The target was TusB, a subunit of a sulfurtransferase complex from Gammaproteobacteria.

Target sequence: MSTLHIINQSPFGSTSLEQCLSVCLDGDSILFTQDGVLVLQNQAALAALKVDYYVLTEDAQARGLEQALSKSEAKAAGYDDFVMLVCSHKNSVTWS

Starting nanobody, numbered sequentially along the chain: EVQLVESGGGLVQAGGSLRLSCVASGIISGINAMAWYRQPPGNERDWVATIARGRTYYADSVKGRFTVSRDNAKNTLYLQMNSLEPEDTATYYCWDVFNEIWGQGTLVTVSS

Backbone model:
């Protein structure tokens, strides 16, 4: 059973990531979208991630985070990658 | 703001067919990727089908029985469900992938 966790809230103003990590299982993936891409500026949060994680490139670009993304261990995901993530997981949960 | 409204659910006998509709309202359509999910009673939502830029994708459990399509002029997503089985009983949701917006769901009950 695999879940795609979509986090669209900033780690600086929300506990969504902490809540997500409390239920995240082996084989799950995390996709950061919208303000969730601000995780790229929180190294402690990134270091805590034990599952594959992706950052939506359009949202990172919109927030001036292209360099942060390229320097991170995050997998960059375009819209086509977002679609494939949806199709490759059994379900999806959005943490808003 | 985009809102999604599903319809077309109901009670049907095993082997029967239903067509679900999902109408997007609010902001004018640029629907690029839409998906159907279903939540069986007492279980998590499961992915069913996706349509994106003219390509369609299906969960193995529904391949060959379900068809996703859309009518961009009507801003409507369809799910044609054929050869229905009791295991298809669920609340069906449409989902706007890129806007991350869910509809309220429509119940499909398949009796044996």
């Amino acid at each position: 059973m695999s879940t795609l966790h979509i986090i669209n809230q900033s780690p600086f103003g929300s506990t969504s990531l902490e809540q997500c990590l409390s239920v995240c299982l082996d084989g799950d993936s995390i996709l950061f979208t919208q303000d969730g891409v601000l995780v790229l500026q929180n190294q402690a949060a990134l270091a805590a991630l034990k599952v594959d994680y992706y950052v939506l490139t359009e949202d990172a670009q919109a927030r001036g985070l292209e360099q942060a993304l390229s320097k991170s261990e995050a997998k960059a995901a375009g819209y086509d990658d977002f679609v494939m993530l949806v199709c490759s997981h059994k379900n999806s949960v959005t943490w808003s | 703001e985009v809102q999604l409204v599903e319809s077309g659910g109901g009670l049907v006998q095993a082997g029967g067919s239903l067509r679900l509709s999902c109408v997007a309202s609010g902001i004018i359509s640029g629907i690029n990727a839409m998906a159907w999910y279903r939540q069986p009673p007492g279980n998590e939502r499961d992915w069913v089908a996706t349509i994106a830029r003219g390509r369609t994708y299906y969960a193995d459990s529904v391949k060959g029985r379900f068809t996703v399509s859309r009518d961009n002029a009507k801003n409507t997503l369809y799910l044609q469900m054929n050869s229905l089985e009791p295991e298809d009983t669920a609340t069906y949701y449409c989902w706007d992938v890129f806007n991350e917006i869910w509809g309220q769901g429509t119940l499909v009950t398949v009796s044996s």

All structures and binding effects described here were computed, and only experiments could confirm them.

The first round made the replacement F98M in the nanobody's CDR3, and computed binding went down sharply against the starting design, which served as the reference. F98 had rested against Y79, F82 and V83 on a target helix, whereas the methionine variant could not be placed on the target with confidence. A thin, flexible chain was probably a poor substitute for a broad ring against two aromatic neighbours.

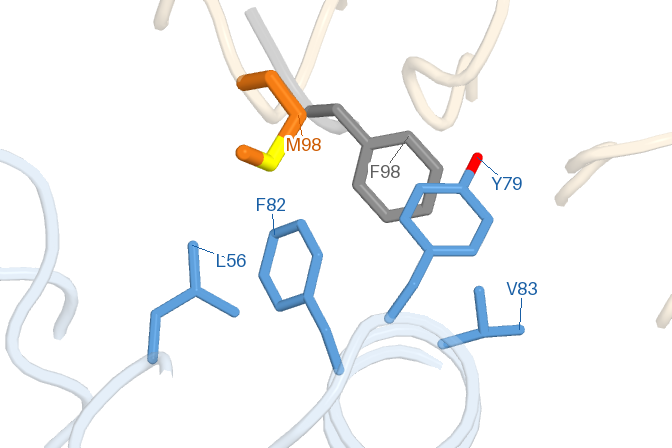
F98M beside target Y79, F82 and V83, with the old side chain in gray, the new one in orange and the target's residues in blue. Each close-up shows one of several predicted models, with close polar atoms joined by dashes; the description keeps to bonds found in a majority of the models.

Next door in CDR3, V97S came out far behind in the prediction. The valine had made a nonpolar contact with target F82, and with serine no reliable binding arrangement emerged. Serine is smaller and polar, so it likely covered less of that ring while bringing a hydroxyl that is costly to bury.

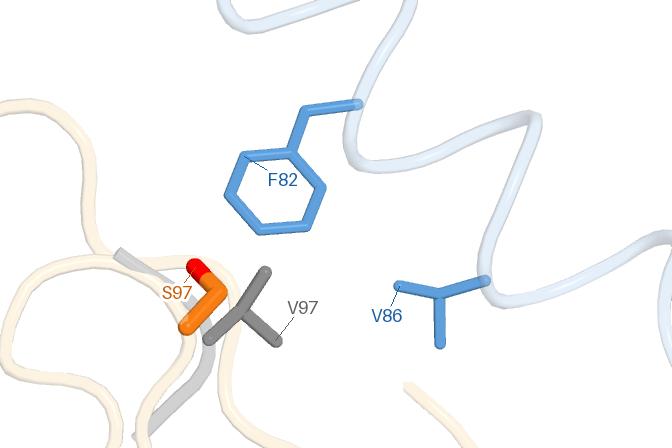
V97S laid onto the reference pose, with target F82 and V86.

Round three tried V97P, and computed binding fell steeply. The valine's contact with target F82 gave way to an uncertain complex. Proline is close to valine in size, but it restricts the backbone and removes an amide hydrogen, so it may have disturbed the shape of CDR3.

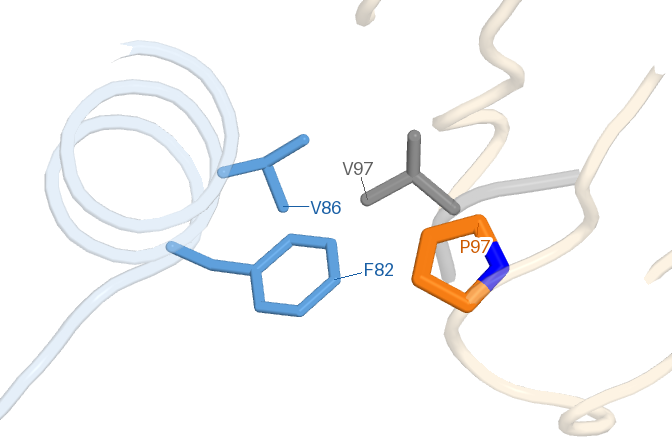
V97P next to target F82 and V86.

In CDR2, Y57D put the design well behind the reference in the prediction. The tyrosine had lain against M84 and C87 of the target helix, and the aspartate variant had no dependable placement. Those sulfur-containing side chains make good partners for an aromatic face, which a short, strongly hydrated carboxylate presumably could not replace.

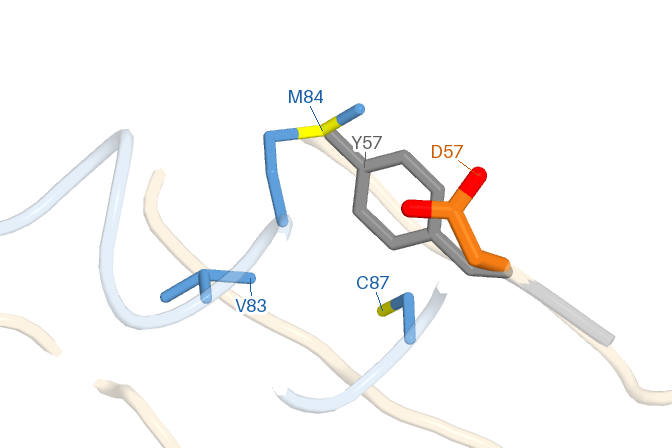
Y57D with target V83, M84 and C87.

With V97K in CDR3, computed binding went down a long way. Valine had sat against target F82, but the model gave no trustworthy position for the lysine variant. In the original arrangement, the new charge would have been near target F82, V83 and V86, none of whose side chains could compensate it for losing water.

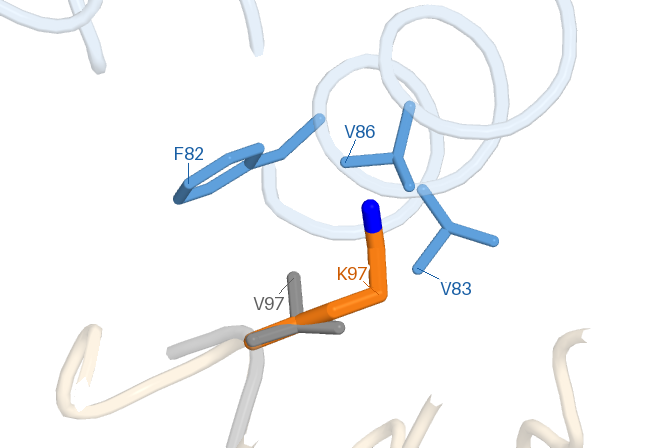
V97K superimposed on the reference pose, near target F82, V83 and V86.

The sixth round, F98L in CDR3, finished far behind in the prediction. The phenylalanine had engaged target Y79, F82 and V83, while leucine left the docking unresolved. Taken with the methionine result, this suggested that hydrophobicity alone was insufficient here and that the ring's size and flat shape mattered.

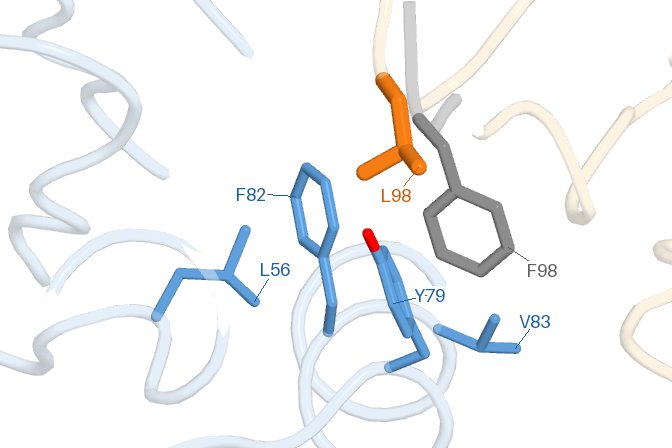
F98L among target L56, Y79, F82 and V83.

The CDR2 replacement Y57K brought a large drop in computed binding. It removed the ring that had covered target M84 and C87, and no convincing complex was found. Since both a negative and a positive residue had now fared badly, the loss of aromatic packing seemed a likelier cause than the sign of the charge.

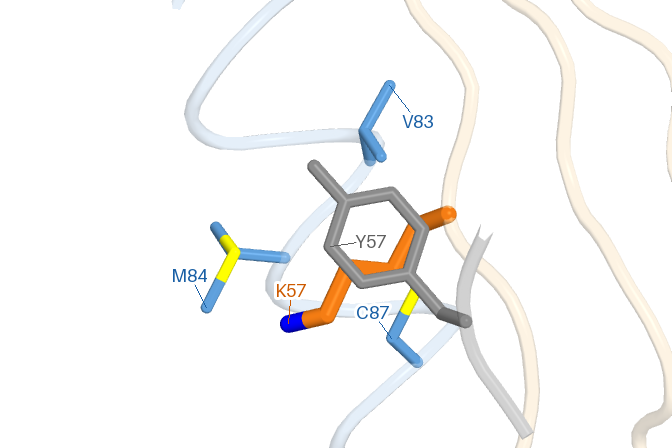
Y57K alongside target V83, M84 and C87.

Round eight moved to CDR1 with A33F, which came out far behind the reference in the prediction. The alanine had only grazed target V83, and the phenylalanine variant could not be seated reliably. A light contact need not mean there is a cavity to fill, and the ring may have been too bulky for the space beside the helix.

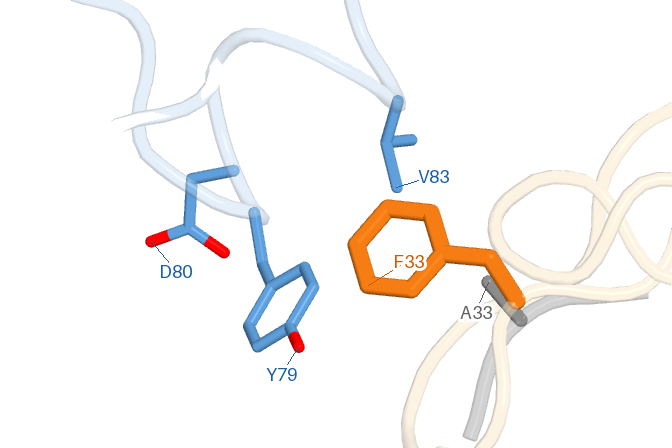
A33F laid onto the reference pose, with target Y79, D80 and V83.

Computed binding went down heavily with E100K, a charge reversal in CDR3. The glutamate had formed hydrogen bonds to target N8 and T33, both in loops, whereas the lysine variant's position was uncertain. A lysine side chain cannot accept hydrogen bonds as a carboxylate does, and its charge was perhaps unwelcome near target I6 and F82.

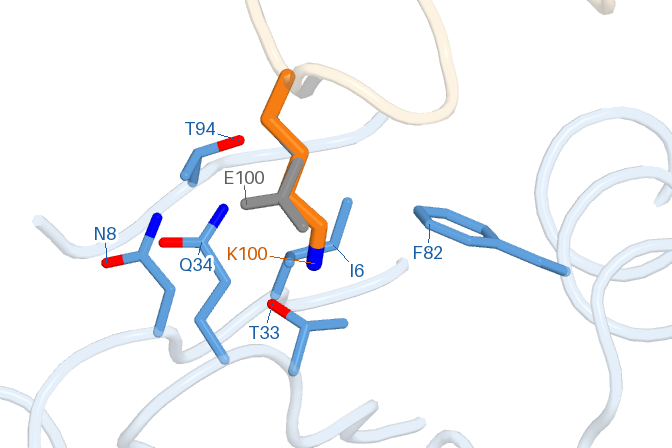
E100K overlaid on the reference pose, near target I6, N8, T33 and F82.

Round ten introduced F98R in CDR3, and the design fell far behind in the prediction. The ring's contacts with target Y79, F82 and V83 had no dependable counterpart in the variant. Arginine has a flat end that can stack on aromatic rings, but that group is charged and sits on a flexible stalk, which apparently suited this patch poorly.

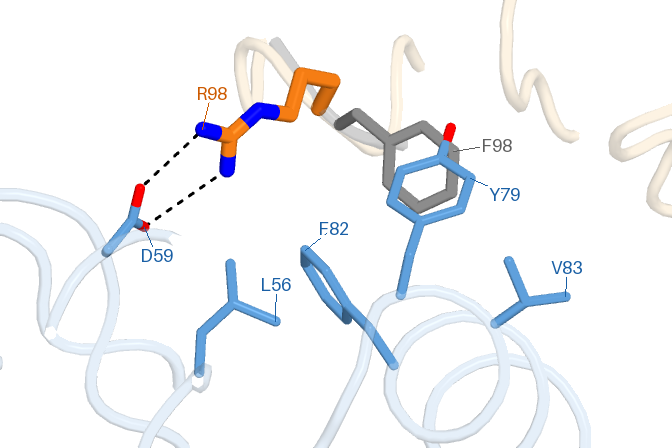
F98R with target L56, D59, Y79, F82 and V83.

With V97L in CDR3, computed binding went up. Valine had touched target F82, and leucine lay against V83 and V86 on the same helix instead. Its extra carbon and more distant branch point probably let it settle better on that surface while keeping the contact nonpolar. The V97L design became the reference.

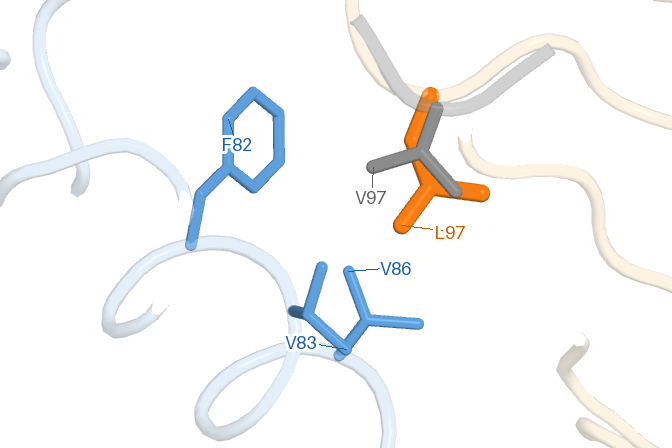
V97L beside target F82, V83 and V86.

On that background, E100G in CDR3 came out far behind in the prediction. The glutamate had hydrogen-bonded to target N8 and T33 and also leaned against T33, while glycine kept no consistent contact with the target. Removing the side chain gave up those interactions with nothing in return, and may also have loosened the loop.

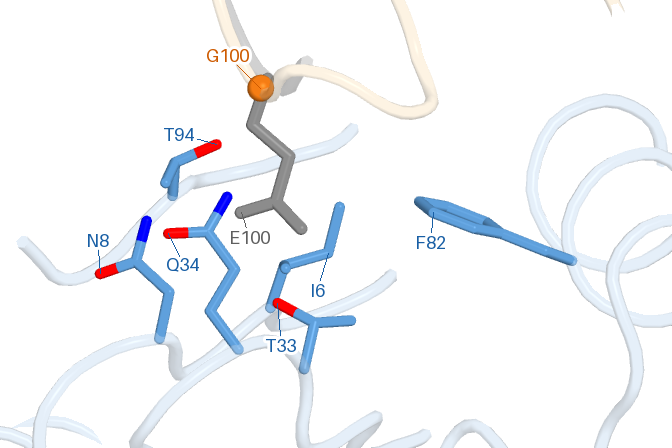
E100G with target N8, T33 and their neighbours.

Round thirteen tried E100L, which came out ahead in the prediction. The hydrogen bonds to target N8 and T33 were exchanged for packing against N8 and the strand residues I6 and T94. A carboxylate pays to shed water on entering an interface, so a well-fitting nonpolar side chain could plausibly have been worth more than those bonds. The reference now carried both V97L and E100L.

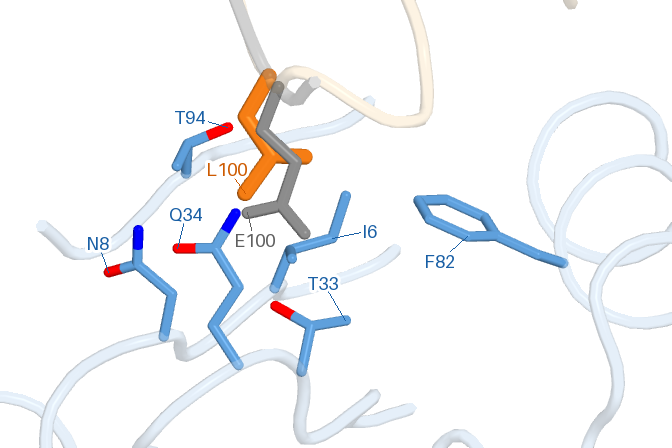
E100L among target I6, N8, T33 and T94.

At the same position, L100K sent computed binding sharply down. Leucine had fitted against target I6, N8 and T94, but with lysine the complex was poorly defined. Lysine had now done badly here on two backgrounds, supporting the idea that this site did not readily accommodate a positive charge.

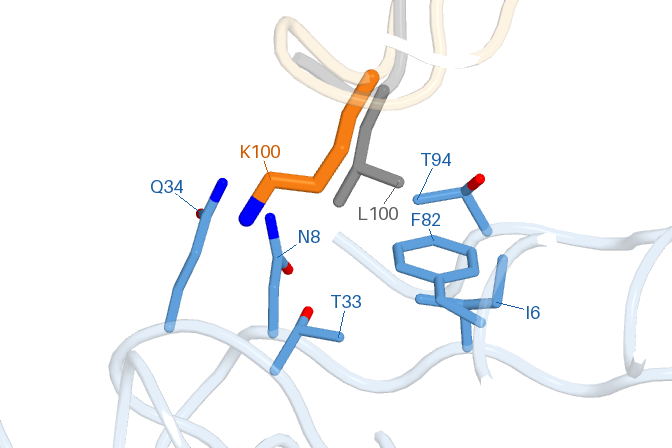
L100K laid onto the reference pose, near target I6, N8 and T94.

L100Y followed, and it came out about level with the reference in the prediction. Tyrosine kept the contact with target I6, traded N8 and T94 for T33, Q34 and F82, and made a hydrogen bond to T33. The new interactions seemed to balance those given up, offering a different way to occupy the site. Leucine stayed in the reference.

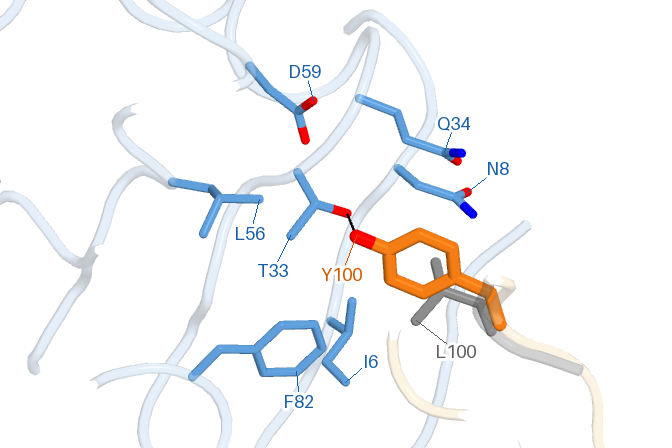
L100Y with target I6, N8, T33, Q34 and F82.

In round sixteen, L100S left the design far behind in the prediction. Where leucine had met target I6, N8 and T94, the serine variant found no secure arrangement. Serine has a hydroxyl, as tyrosine does, but it probably lacked the reach and surface needed to engage the same residues.

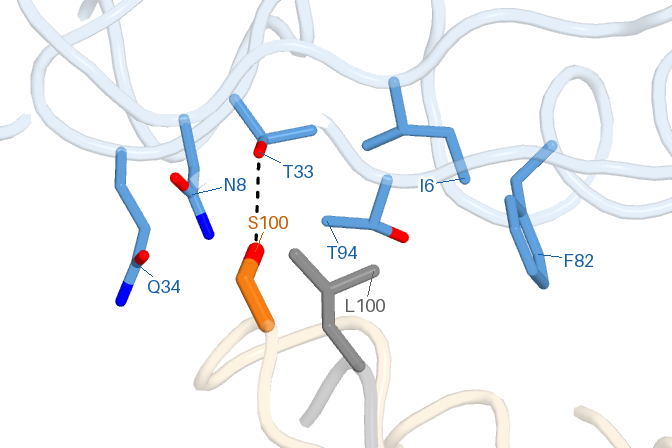
L100S beside target I6, N8, T33 and T94.

At the base of CDR3, W95V drove computed binding a long way down. The tryptophan had spanned target I6 and S92 in the strands and V86 in the helix, and the valine variant could not be positioned with any certainty. The large indole likely bridged these parts of the target across a distance that valine could not cover.

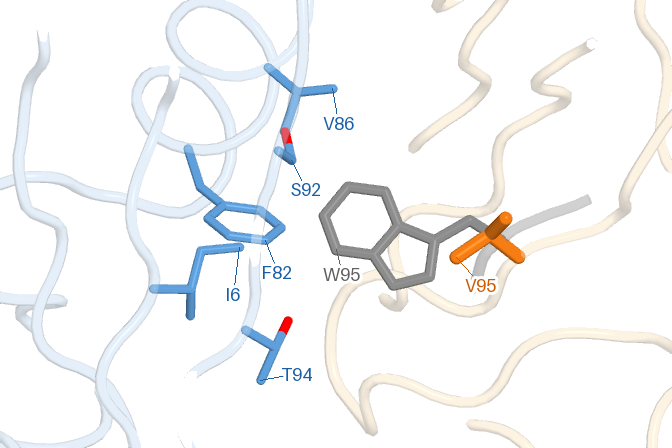
W95V among target I6, F82, V86, S92 and T94.

The CDR3 replacement L100V came out behind by a wide margin in the prediction. Of leucine's target partners I6, N8 and T94, valine retained only T94. The nanobody's W95 also picked up a contact with T94, evidently without making up the difference. Although nonpolar, valine appeared too short to fill the site.

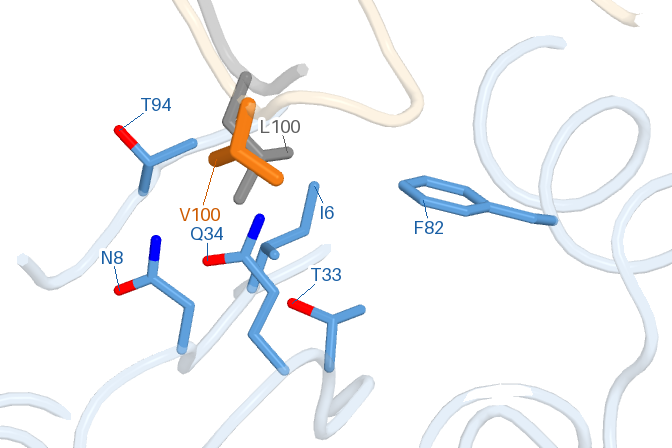
L100V next to target I6, N8 and T94.

Round nineteen made L97F in CDR3, and computed binding went down steeply. Phenylalanine kept leucine's contacts with target V83 and V86 and added F82, but its neighbours in the nanobody changed partners. W95 gained target F82 and lost S92, while F98 lost both F82 and V83. The larger ring seemed to crowd F98 away from the helix, so that extra contact at one position came at the expense of the loop's overall fit.

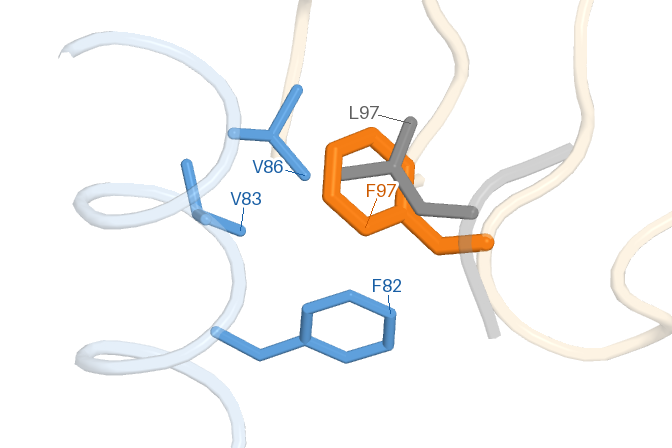
L97F with target F82, V83 and V86.

The best design overall was the one from round thirteen, carrying V97L and E100L. It came out far ahead of the starting nanobody in the prediction, and its interface was modelled with confidence.

Final sequence: EVQLVESGGGLVQAGGSLRLSCVASGIISGINAMAWYRQPPGNERDWVATIARGRTYYADSVKGRFTVSRDNAKNTLYLQMNSLEPEDTATYYCWDLFNLIWGQGTLVTVSS

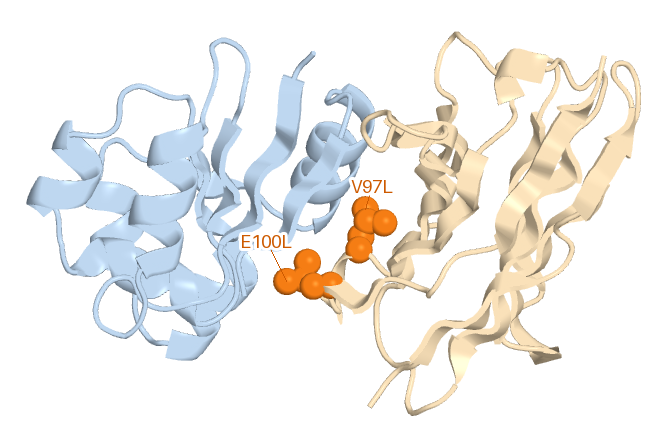
The whole final complex, with the target in pale blue, the nanobody in pale orange and its L97 and L100 side chains as orange spheres.

Against this target, the predictions favored a closely fitted, hydrophobic CDR3 covering the helix from Y79 to C87 and the adjacent strands. The nanobody's W95 bridged target I6, V86 and S92, its F98 met Y79, F82 and V83, and Y57 in CDR2 covered V83, M84 and C87. All three did best as the original aromatic residues, although no other rings were tried there. Position 97 favored leucine, a medium-sized aliphatic side chain, against target V83 and V86. Position 100 favored an uncharged side chain long enough to reach target I6, with leucine and tyrosine about equal.

Around that core, the modelled nanobody made salt bridges from R53 and R55 to target D80 and from D46 to target K90. Its framework residues Y37 and R45 hydrogen-bonded to target S92, and the backbone of W47 paired with that of target K90. These positions were never varied, so their individual worth remained untested.

The predictions argued against putting a charge in place of the nonpolar or aromatic residues at nanobody positions 57, 97, 98 and 100, against shrinking the side chains at 95, 98 and 100, and against serine or proline at 97. They also disfavored phenylalanine at 33 or 97. Computed binding went up where a nonpolar side chain appeared to reach its patch of the target while leaving room for its neighbours.